The target is a DUF1858 domain-containing protein from Chloroflexota.

Target sequence: MKDEIVAHSLPTSDMTVAEVLEYWPETVSVFQDFKTACVGCVMAPFDTMSDVARIYQLELSEIIEALHRAVKMADQDGGPATD

Starting antibody Fv, with heavy (H:) and light (L:) chains each numbered sequentially: VH: QVQLQESGPGLVAPSQSLSITCTVSGFSSENDVDNWVRQPPGKGLEWLGMILSNGRLYYNSALKSRLSISKDNSKSQVFLKMNSLHTDDTARYYCARVYPGGLAYWGQGTTVTVSS VL: DIVLTQSPASLSASVGETVTITCRASGNALFLLAWYQQKQGKSPQLLVYYISNLADGVPSRFSGSGSGTQYSLKINSLQPDDFGSYYCQHVSLSSTFGGGTKLEIK

Co-folded model of the target and the binder:
């Protein structure tokens, strides 16, 4: 089960902030960067990526692409999934 | 403003089940996330689980086999059920709502005593 | 699951002093760390979320800091109303609380 889930799945728009961080800890900087650039964005832990985009008038595609880039960079750096 | 209130059985015998209802009043958002937390007498806080706005459930891994959380959005209620009670389950049980990044709204708690 | 270890378990201090309470995590909490105050006989109250963001209405003499596995709550210029218990929490899919720190008047 764990091996099937880890097999190169990527963050999706229906996942919450906490779910994305749990499965891909390497994405932490993406959320921190958006919080810094977006005045008033809390990025509540249990909002989905779609919720965050809607609530804060952010481009969902930019959020998802940034998350995918972070995941792919960590895969290229070659480690198995972290905790 | 949001208010939460727990309602539970008070006294329950070992090996039985407890059921606690959290009733929420006041403002509600589209992404309400409610947590259950307990506190044994004189001890610290223990997270039990939560239900996300989409119905996804997460439980304390040590207690997962005995816990069930559900909700009824039409009544603004969240429910906790715990099976196979032990005297160690004696505690004050709280419901709490996330806002924005922590548990900002808490009920007053309800005491459940597990005793013969 | 991340285990949170608070220290000290209890602490005595005088009004006007500055105190620091620590919370050590068994793994990286990834900014999802909150602090609560609980006064005797009352429900917990949120003080800090996301390591350092003050909750609404919390005085600026409270501050949170940390990263990775080490987190702190600092209370400057203690007031009588600050005495009670303090808990850290990893706000996550498998959330956990620290064991608590009881802050008592000296």
């Amino acid at each position: 089960m764990k091996d099937e889930i880890v097999a190169h799945s990527l963050p999706t728009s229906d996942m919450t902030v906490a779910e994305v961080l749990e499965y891909w800890p390497e994405t932490v900087s993406v959320f921190q960067d958006f919080k810094t650039a977006c005045v008033g964005c809390v990025m509540a832990p249990f909002d989905t990526m779609s919720d965050v985009a809607r609530i804060y008038q952010l481009e969902l595609s930019e959020i998802i692409e940034a998350l995918h880039r972070a995941v792919k960079m960590a895969d290229q750096d070659g480690g198995p999934a972290t905790d | 403003q949001v208010q939460l209130q727990e309602s539970g059985p008070g006294l329950v015998a070992p090996s039985q089940s407890l059921s606690i209802t959290c009733t929420v009043s006041g403002f509600s958002s589209e992404n309400d996330v409610d947590n259950w937390v307990r506190q044994p007498p004189g001890k610290g806080l223990e997270w039990l689980g939560m239900i996300l706005s989409n119905g996804r459930l997460y439980y304390n891994s040590a207690l997962k086999s005995r816990l069930s959380i559900s909700k009824d959005n039409s009544k603004s209620q969240v429910f906790l059920k715990m099976n196979s009670l032990h005297t160690d389950d004696t505690a004050r049980y709280y419901c709490a709502r996330v806002y924005p990044g922590g548990l900002a709204y808490w009920g007053q708690g309800t005491t459940v005593t597990v005793s013969s | 699951d991340i285990v949170l270890t608070q220290s000290p378990a209890s602490l005595s201090a005088s009004v006007g002093e500055t105190v620091t309470i620590t919370c050590r995590a068994s793994g990286n909490a990834l900014f999802l760390l909150a602090w609560y105050q609980q006064k005797q006989g009352k429900s917990p109250q949120l003080l800090v979320y996301y390591i350092s963001n003050l909750a609404d209405g919390v005085p600026s003499r409270f501050s949170g800091s940390g990263s990775g596995t080490q987190y702190s709550l600092k209370i400057n210029s203690l007031q009588p109303d600050d005495f009670g218990s303090y808990y850290c929490q990893h706000v996550s899919l498998s959330s956990t609380f620290g064991g608590g720190t009881k802050l008592e008047i000296k």

All structures and changes in binding come from computation, not experiment.

## Variant 1

H:Leu52Ile, H:Pro100Gly, L:Phe31Leu and L:Leu93Phe together lower predicted affinity relative to the starting design, which remains the parent sequence. H:Ile52 and L:Phe93 keep the contacts of the residues they replace. The smaller L:Leu31 holds target Val28 and Gln32 but no longer reaches target Leu21 or Phe31, and H:Gly100 only grazes target Val42, where proline packs. Polar links to target Asp14 and Asp47 also disappear. Reduced packing is a plausible cause, although no mutation is isolated.

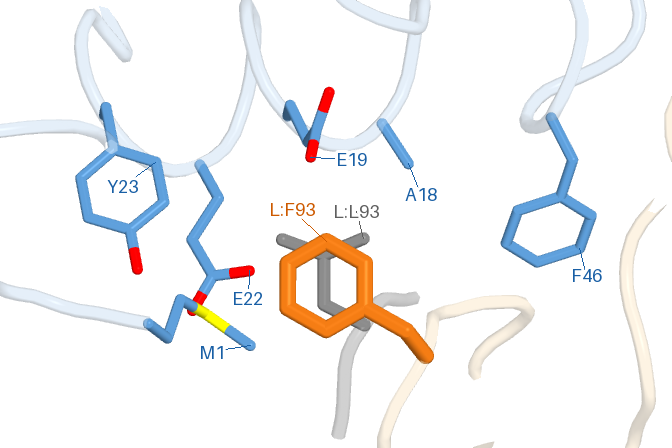
L:Leu93Phe near target Ala18, Glu19 and Glu22, with the old side chain gray, the new one orange and target residues blue. Throughout, dashed lines are the polar contacts of just the one model drawn; the text goes by what most predictions agree on, which may be fewer bonds.

## Variant 2

L:Tyr50Arg is computed to be strongly unfavorable. In the parent sequence, this CDR-L2 tyrosine lies against target Val42, Met43 and Pro45 and hydrogen bonds to the Met43 backbone. The variant yields no reliable bound structure. This nonpolar loop probably suits an aromatic ring better than a flexible, charged side chain.

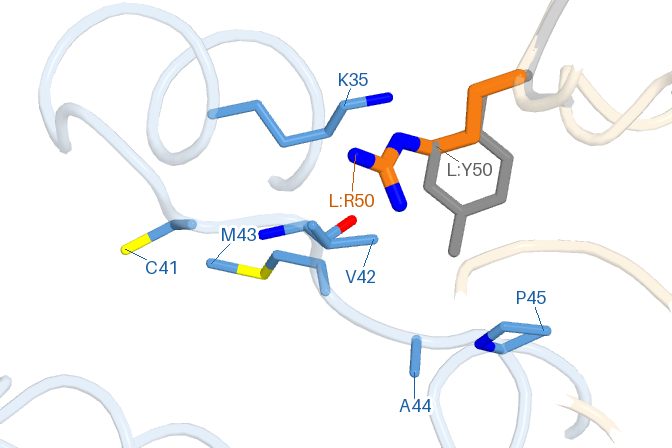
L:Tyr50Arg overlaid on the parent pose, near target Lys35, Val42, Met43 and Pro45.

## Variant 3

Predicted affinity falls sharply with H:Arg56Leu. The CDR-H2 arginine forms salt bridges with target Asp14 and Glu19, which leucine cannot replace, and the variant cannot be placed confidently on the target. This acidic patch appears to need a long, positively charged partner.

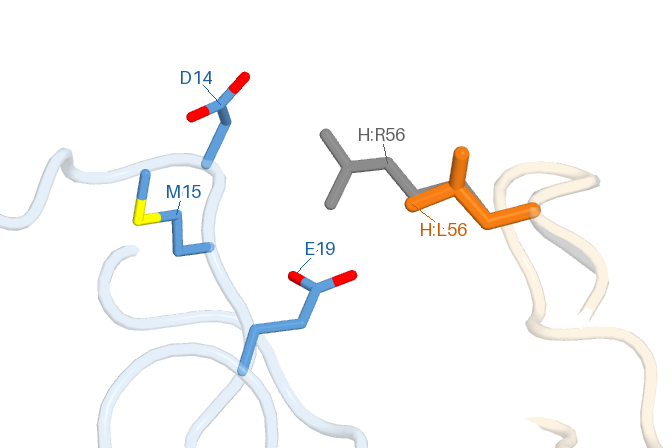
H:Arg56Leu overlaid on the parent pose, near target Asp14, Met15 and Glu19.

## Variant 4

The combination of H:Tyr58Leu, H:Pro100Ala, L:Leu30Gly and L:Ser92Ala is computed to be unfavorable. H:Leu58 lacks the hydroxyl that bonds to target Glu19, H:Ala100 scarcely reaches target Val42, and L:Gly30 gives up packing against target Pro25 and Val28. L:Ala92, like serine, only brushes target Phe46. New packing elsewhere against target Ala18 and Pro45 apparently does not offset the losses.

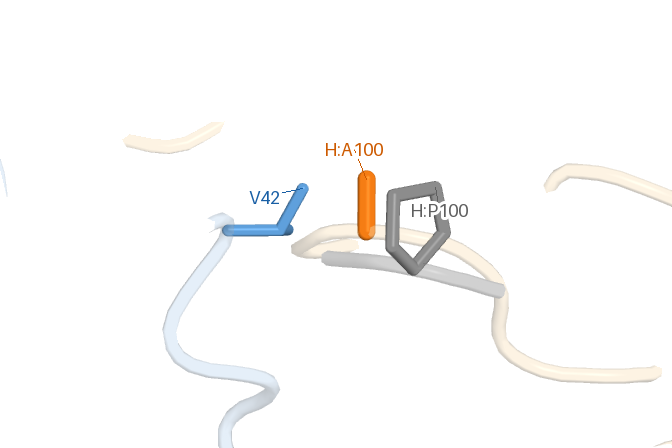
H:Pro100Ala beside target Val42.

## Variant 5

With H:Val33Pro, H:Gly101Ser, L:Tyr49Arg and L:Tyr50Arg, predicted affinity falls steeply. No dependable pose shows what replaces the packing of H:Val33 on target Phe46 or of L:Tyr50 on the same target loop. L:Tyr50Arg is damaging alone and could account for the result, leaving the effects of the other mutations unknown.

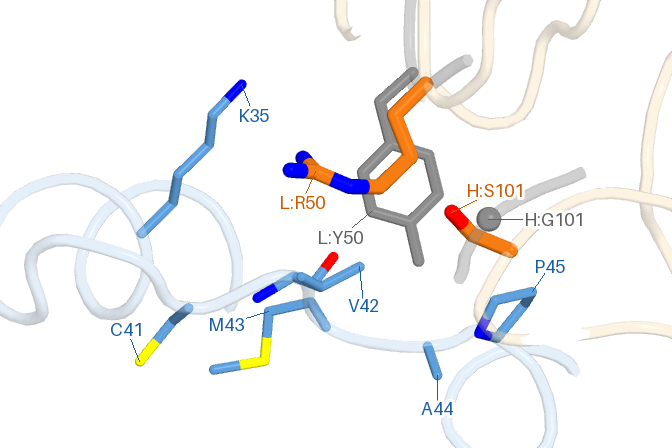
L:Tyr50Arg and H:Gly101Ser near target Lys35 and Cys41 through Pro45.

## Variant 6

Predicted affinity rises with H:Asn54Asp, and this variant becomes the parent sequence. Neither side chain at this CDR-H2 position makes a steady target contact. Nearby, H:Arg56 exchanges its salt bridge with target Asp14 for a hydrogen bond to that residue's backbone, while in the light chain L:Leu30 gains packing against target Leu21. The benefit may be indirect, as the contacts do not clearly explain it.

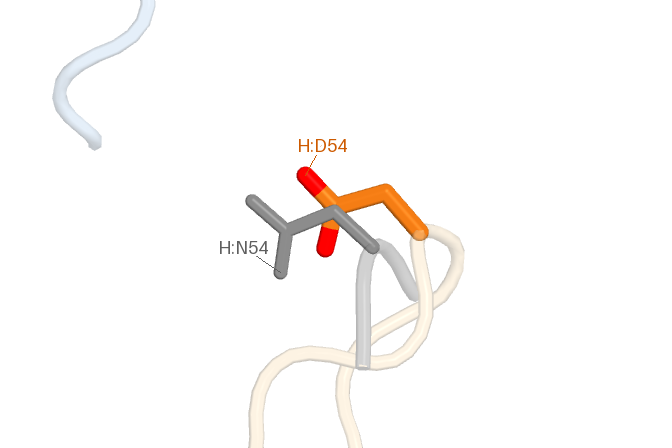
H:Asn54Asp, with no target residue close enough to be drawn.

## Variant 7

L:Ser92Ala leaves predicted affinity essentially unchanged and is not retained. Both residues make only glancing contact with target Phe46, suggesting that this CDR-L3 hydroxyl contributes little.

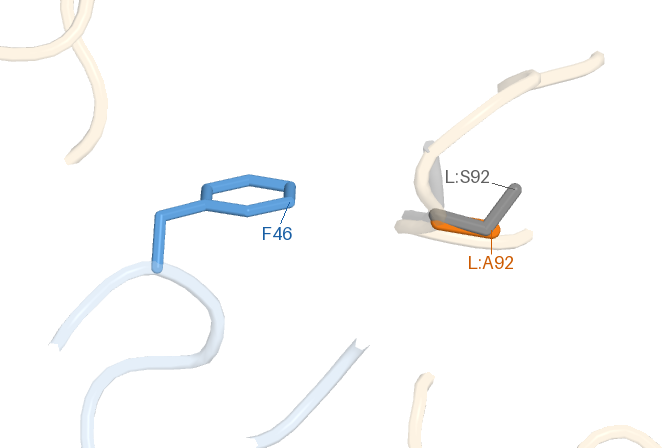
L:Ser92Ala beside target Phe46.

## Variant 8

H:Val98Asp, L:Leu30Gly, L:Phe31Leu and L:Leu93Val are jointly computed to be very unfavorable. H:Asp98 still lies against target Phe46, but puts a charge where valine offers a nonpolar surface, probably at a cost in desolvation. L:Gly30 loses packing against target Leu21, Pro25 and Val28, and L:Leu31 also loses target Leu21. L:Val93 keeps target Glu19 but not Ala18 or Glu22. Both the charge and the shortened side chains may contribute.

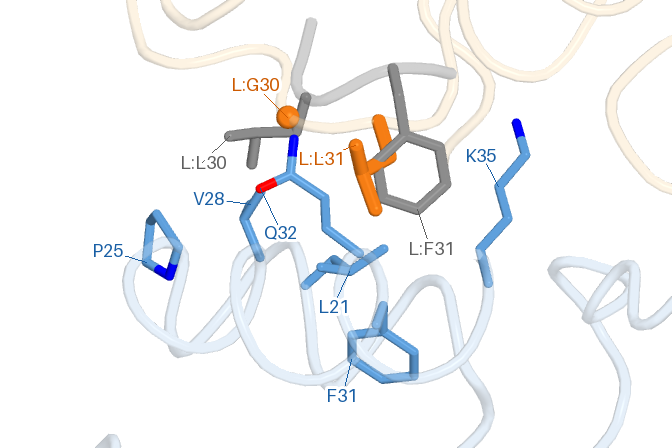
L:Phe31Leu and L:Leu30Gly near target Leu21, Pro25, Val28, Phe31 and Gln32.

## Variant 9

A large fall in predicted affinity follows H:Asn31Tyr, H:Met50Gln, H:Arg56Val and L:Val91Arg. In the parent sequence, H:Asn31 bonds to target Asp47, H:Arg56 engages target Asp14 and Glu19, and H:Met50 and L:Val91 pack against target Phe46. The new contacts cannot be modelled reliably. Losing the arginine, as in variant 3, and bringing polar groups to the target's aromatic ring are both likely penalties.

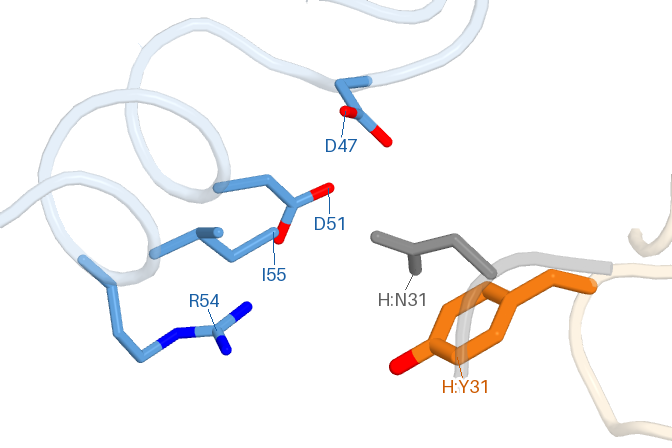
H:Asn31Tyr near target Asp47, Asp51, Arg54 and Ile55.

## Variant 10

The light-chain mutations L:Phe31Ile, L:Leu32Trp, L:Tyr50Leu and L:Val91Ser are computed to be strongly unfavorable as a set. The original residues cover target Leu21, Val28, Phe31, Met43, Pro45 and Phe46, whereas the variant has no trustworthy pose. Most of the replacements remain hydrophobic, so altered shape may matter, as may losing the tyrosine's hydrogen bond or placing serine beside target Phe46.

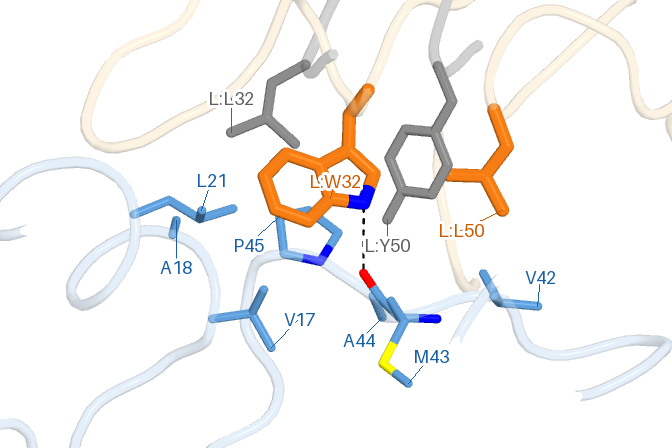
L:Leu32Trp and L:Tyr50Leu near target Ala18, Leu21, Met43 and Pro45.

## Variant 11

H:Pro100Lys is computed to be neutral, and the parent sequence stays the same. Lysine in CDR-H3 packs against target Val42 as proline does. Its methylene groups presumably supply the nonpolar surface that glycine and alanine lack.

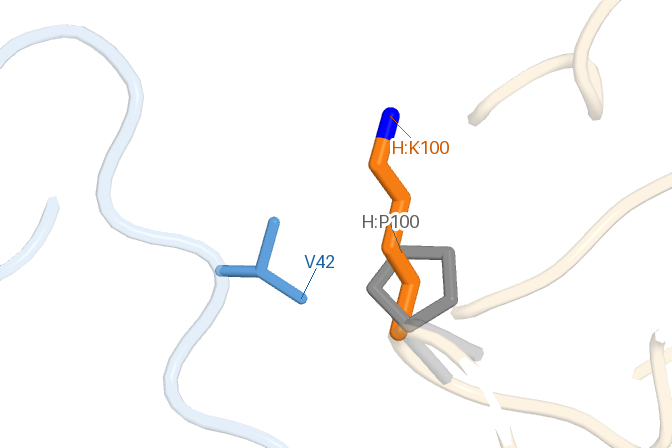
H:Pro100Lys beside target Val42.

## Variant 12

Predicted affinity falls greatly when H:Asn31Gly, H:Val33Ile, H:Arg56Asn and L:Leu93Thr are combined. H:Gly31 loses the bond to target Asp47, and H:Asn56 holds neither target Asp14 nor Glu19. H:Ile33 stays on target Phe46, while L:Thr93 trades leucine's packing for a hydrogen bond to target Glu22. The pose also shifts, consistent with the loss of polar anchors that orient the antibody.

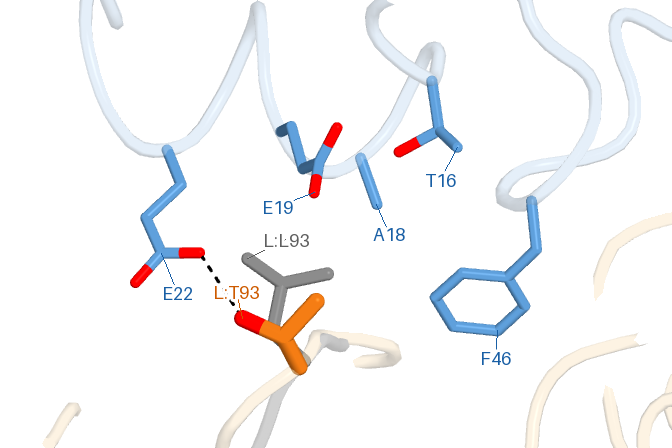
L:Leu93Thr near target Ala18, Glu19 and Glu22.

## Variant 13

Together, H:Asn31Lys, H:Val98Asn, L:Leu30Val and L:Leu93Pro are computed to be highly unfavorable. They replace a hydrogen-bond partner of target Asp47, a nonpolar neighbor of target Phe46, and leucines that rest on the target's helical surface. With the bound structure uncertain, disrupted packing is plausible but cannot be traced to one mutation.

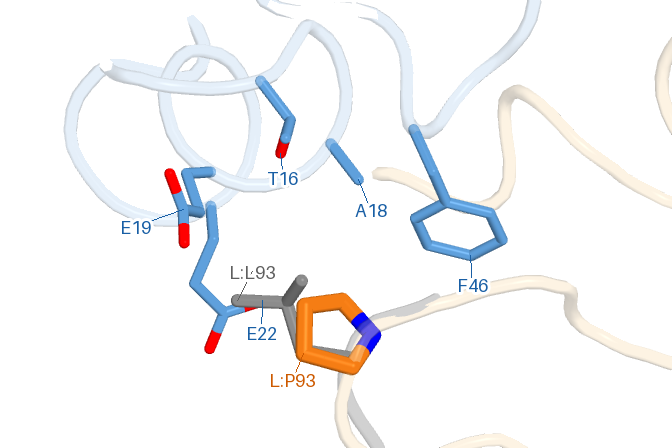
L:Leu93Pro overlaid on the parent pose, near target Ala18, Glu19 and Glu22.

## Variant 14

H:Val98Leu lowers predicted affinity. The larger CDR-H3 side chain keeps target Phe46 and adds target Pro45, but L:Val91 moves its contact from the former to the latter. H:Arg56 also loses its bond to target Asp14, and L:Leu30 loses target Pro25. The extra bulk seems to disturb the surrounding fit in this parent sequence, despite some new light-chain packing.

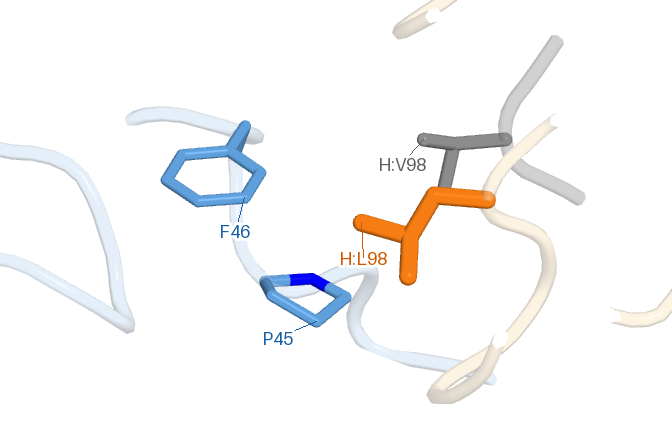
H:Val98Leu beside target Pro45 and Phe46.

## Variant 15

H:Ser29Gly, H:Pro100Lys, L:Ser92Ala and L:Ser94Arg together are computed to be favorable, and all join H:Asn54Asp in the parent sequence. H:Lys100 keeps target Val42, L:Ala92 still skims target Phe46, and H:Gly29, like serine, has no steady contact. L:Arg94 comes just within reach of target Glu22 and may add electrostatic attraction, although no salt bridge forms. Packing on target Pro45 passes from L:Tyr50 to L:Val91, while H:Glu30 and H:Tyr58 lose their links to target Arg54 and Glu19, respectively.

H:Pro100Lys and L:Ser92Ala are each neutral alone, which points to the other mutations or to a joint effect. The contacts do not settle the question.

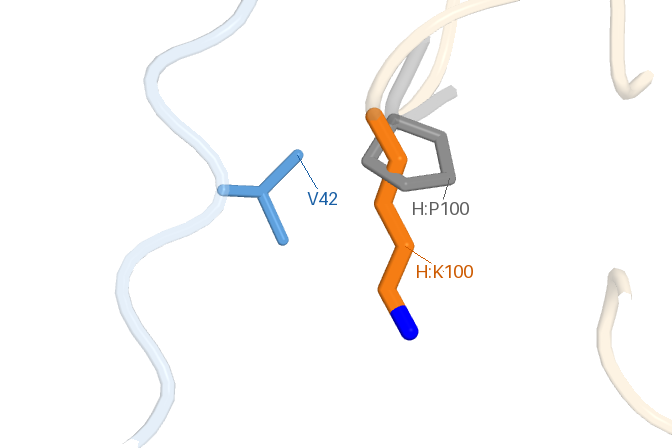
H:Pro100Lys next to target Val42.

## Variant 16

In the new parent sequence, H:Val98Leu leaves predicted affinity about the same and is not adopted. Leucine again adds target Pro45 to the Phe46 contact, this time without losses elsewhere. Its earlier penalty therefore appears to depend on the surrounding sequence.

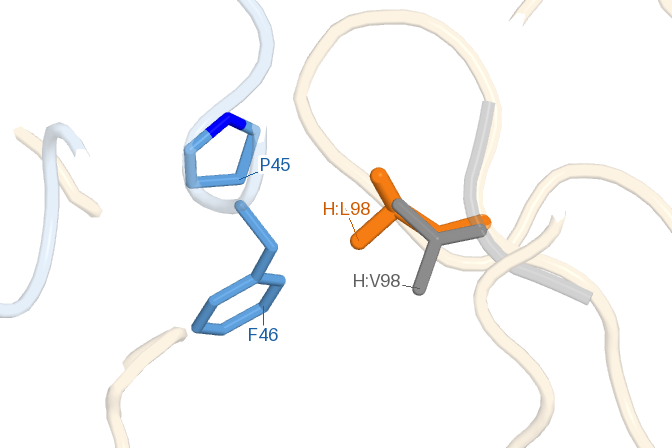
H:Val98Leu next to target Pro45 and Phe46.

## Final design and target preferences

The best design is variant 15: VH: QVQLQESGPGLVAPSQSLSITCTVSGFSGENDVDNWVRQPPGKGLEWLGMILSDGRLYYNSALKSRLSISKDNSKSQVFLKMNSLHTDDTARYYCARVYKGGLAYWGQGTTVTVSS VL: DIVLTQSPASLSASVGETVTITCRASGNALFLLAWYQQKQGKSPQLLVYYISNLADGVPSRFSGSGSGTQYSLKINSLQPDDFGSYYCQHVALRSTFGGGTKLEIK

It carries H:Ser29Gly, H:Asn54Asp, H:Pro100Lys, L:Ser92Ala and L:Ser94Arg. Its predicted affinity is far above that of the starting design, and its interface is modelled with moderate confidence.

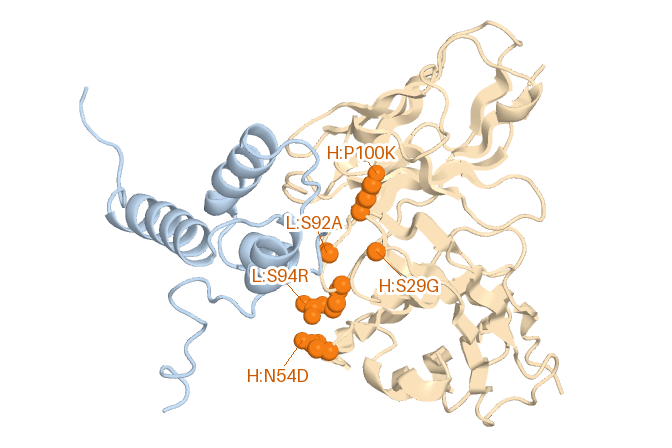
The final complex, with the target pale blue, the binder pale orange and side chains that differ from the start as orange spheres.

The predictions favor a nonpolar pocket for target Phe46, built from H:Val33, H:Met50, H:Leu52, H:Val98 and L:Val91, with no benefit from enlarging H:Val98 to leucine. They also favor substantial hydrophobic side chains against the target helices, supplied by L:Leu30, L:Phe31, L:Leu32 and L:Leu93, and proline or lysine at H:100 to reach target Val42. Most of these preferences are inferred from combined mutations, as is the value of H:Asn31 as a hydrogen-bond donor to target Asp47 and Asp51.

Single mutations give the clearest support to H:Arg56, whose positive charge faces target Asp14 and Glu19, and to L:Tyr50, an aromatic residue that bonds to the target Met43 backbone. The predictions argue against replacing these anchors, shortening the hydrophobic contacts, or placing polar or charged groups around target Phe46. They favor preserving this core and varying its periphery, where the computed gains arise.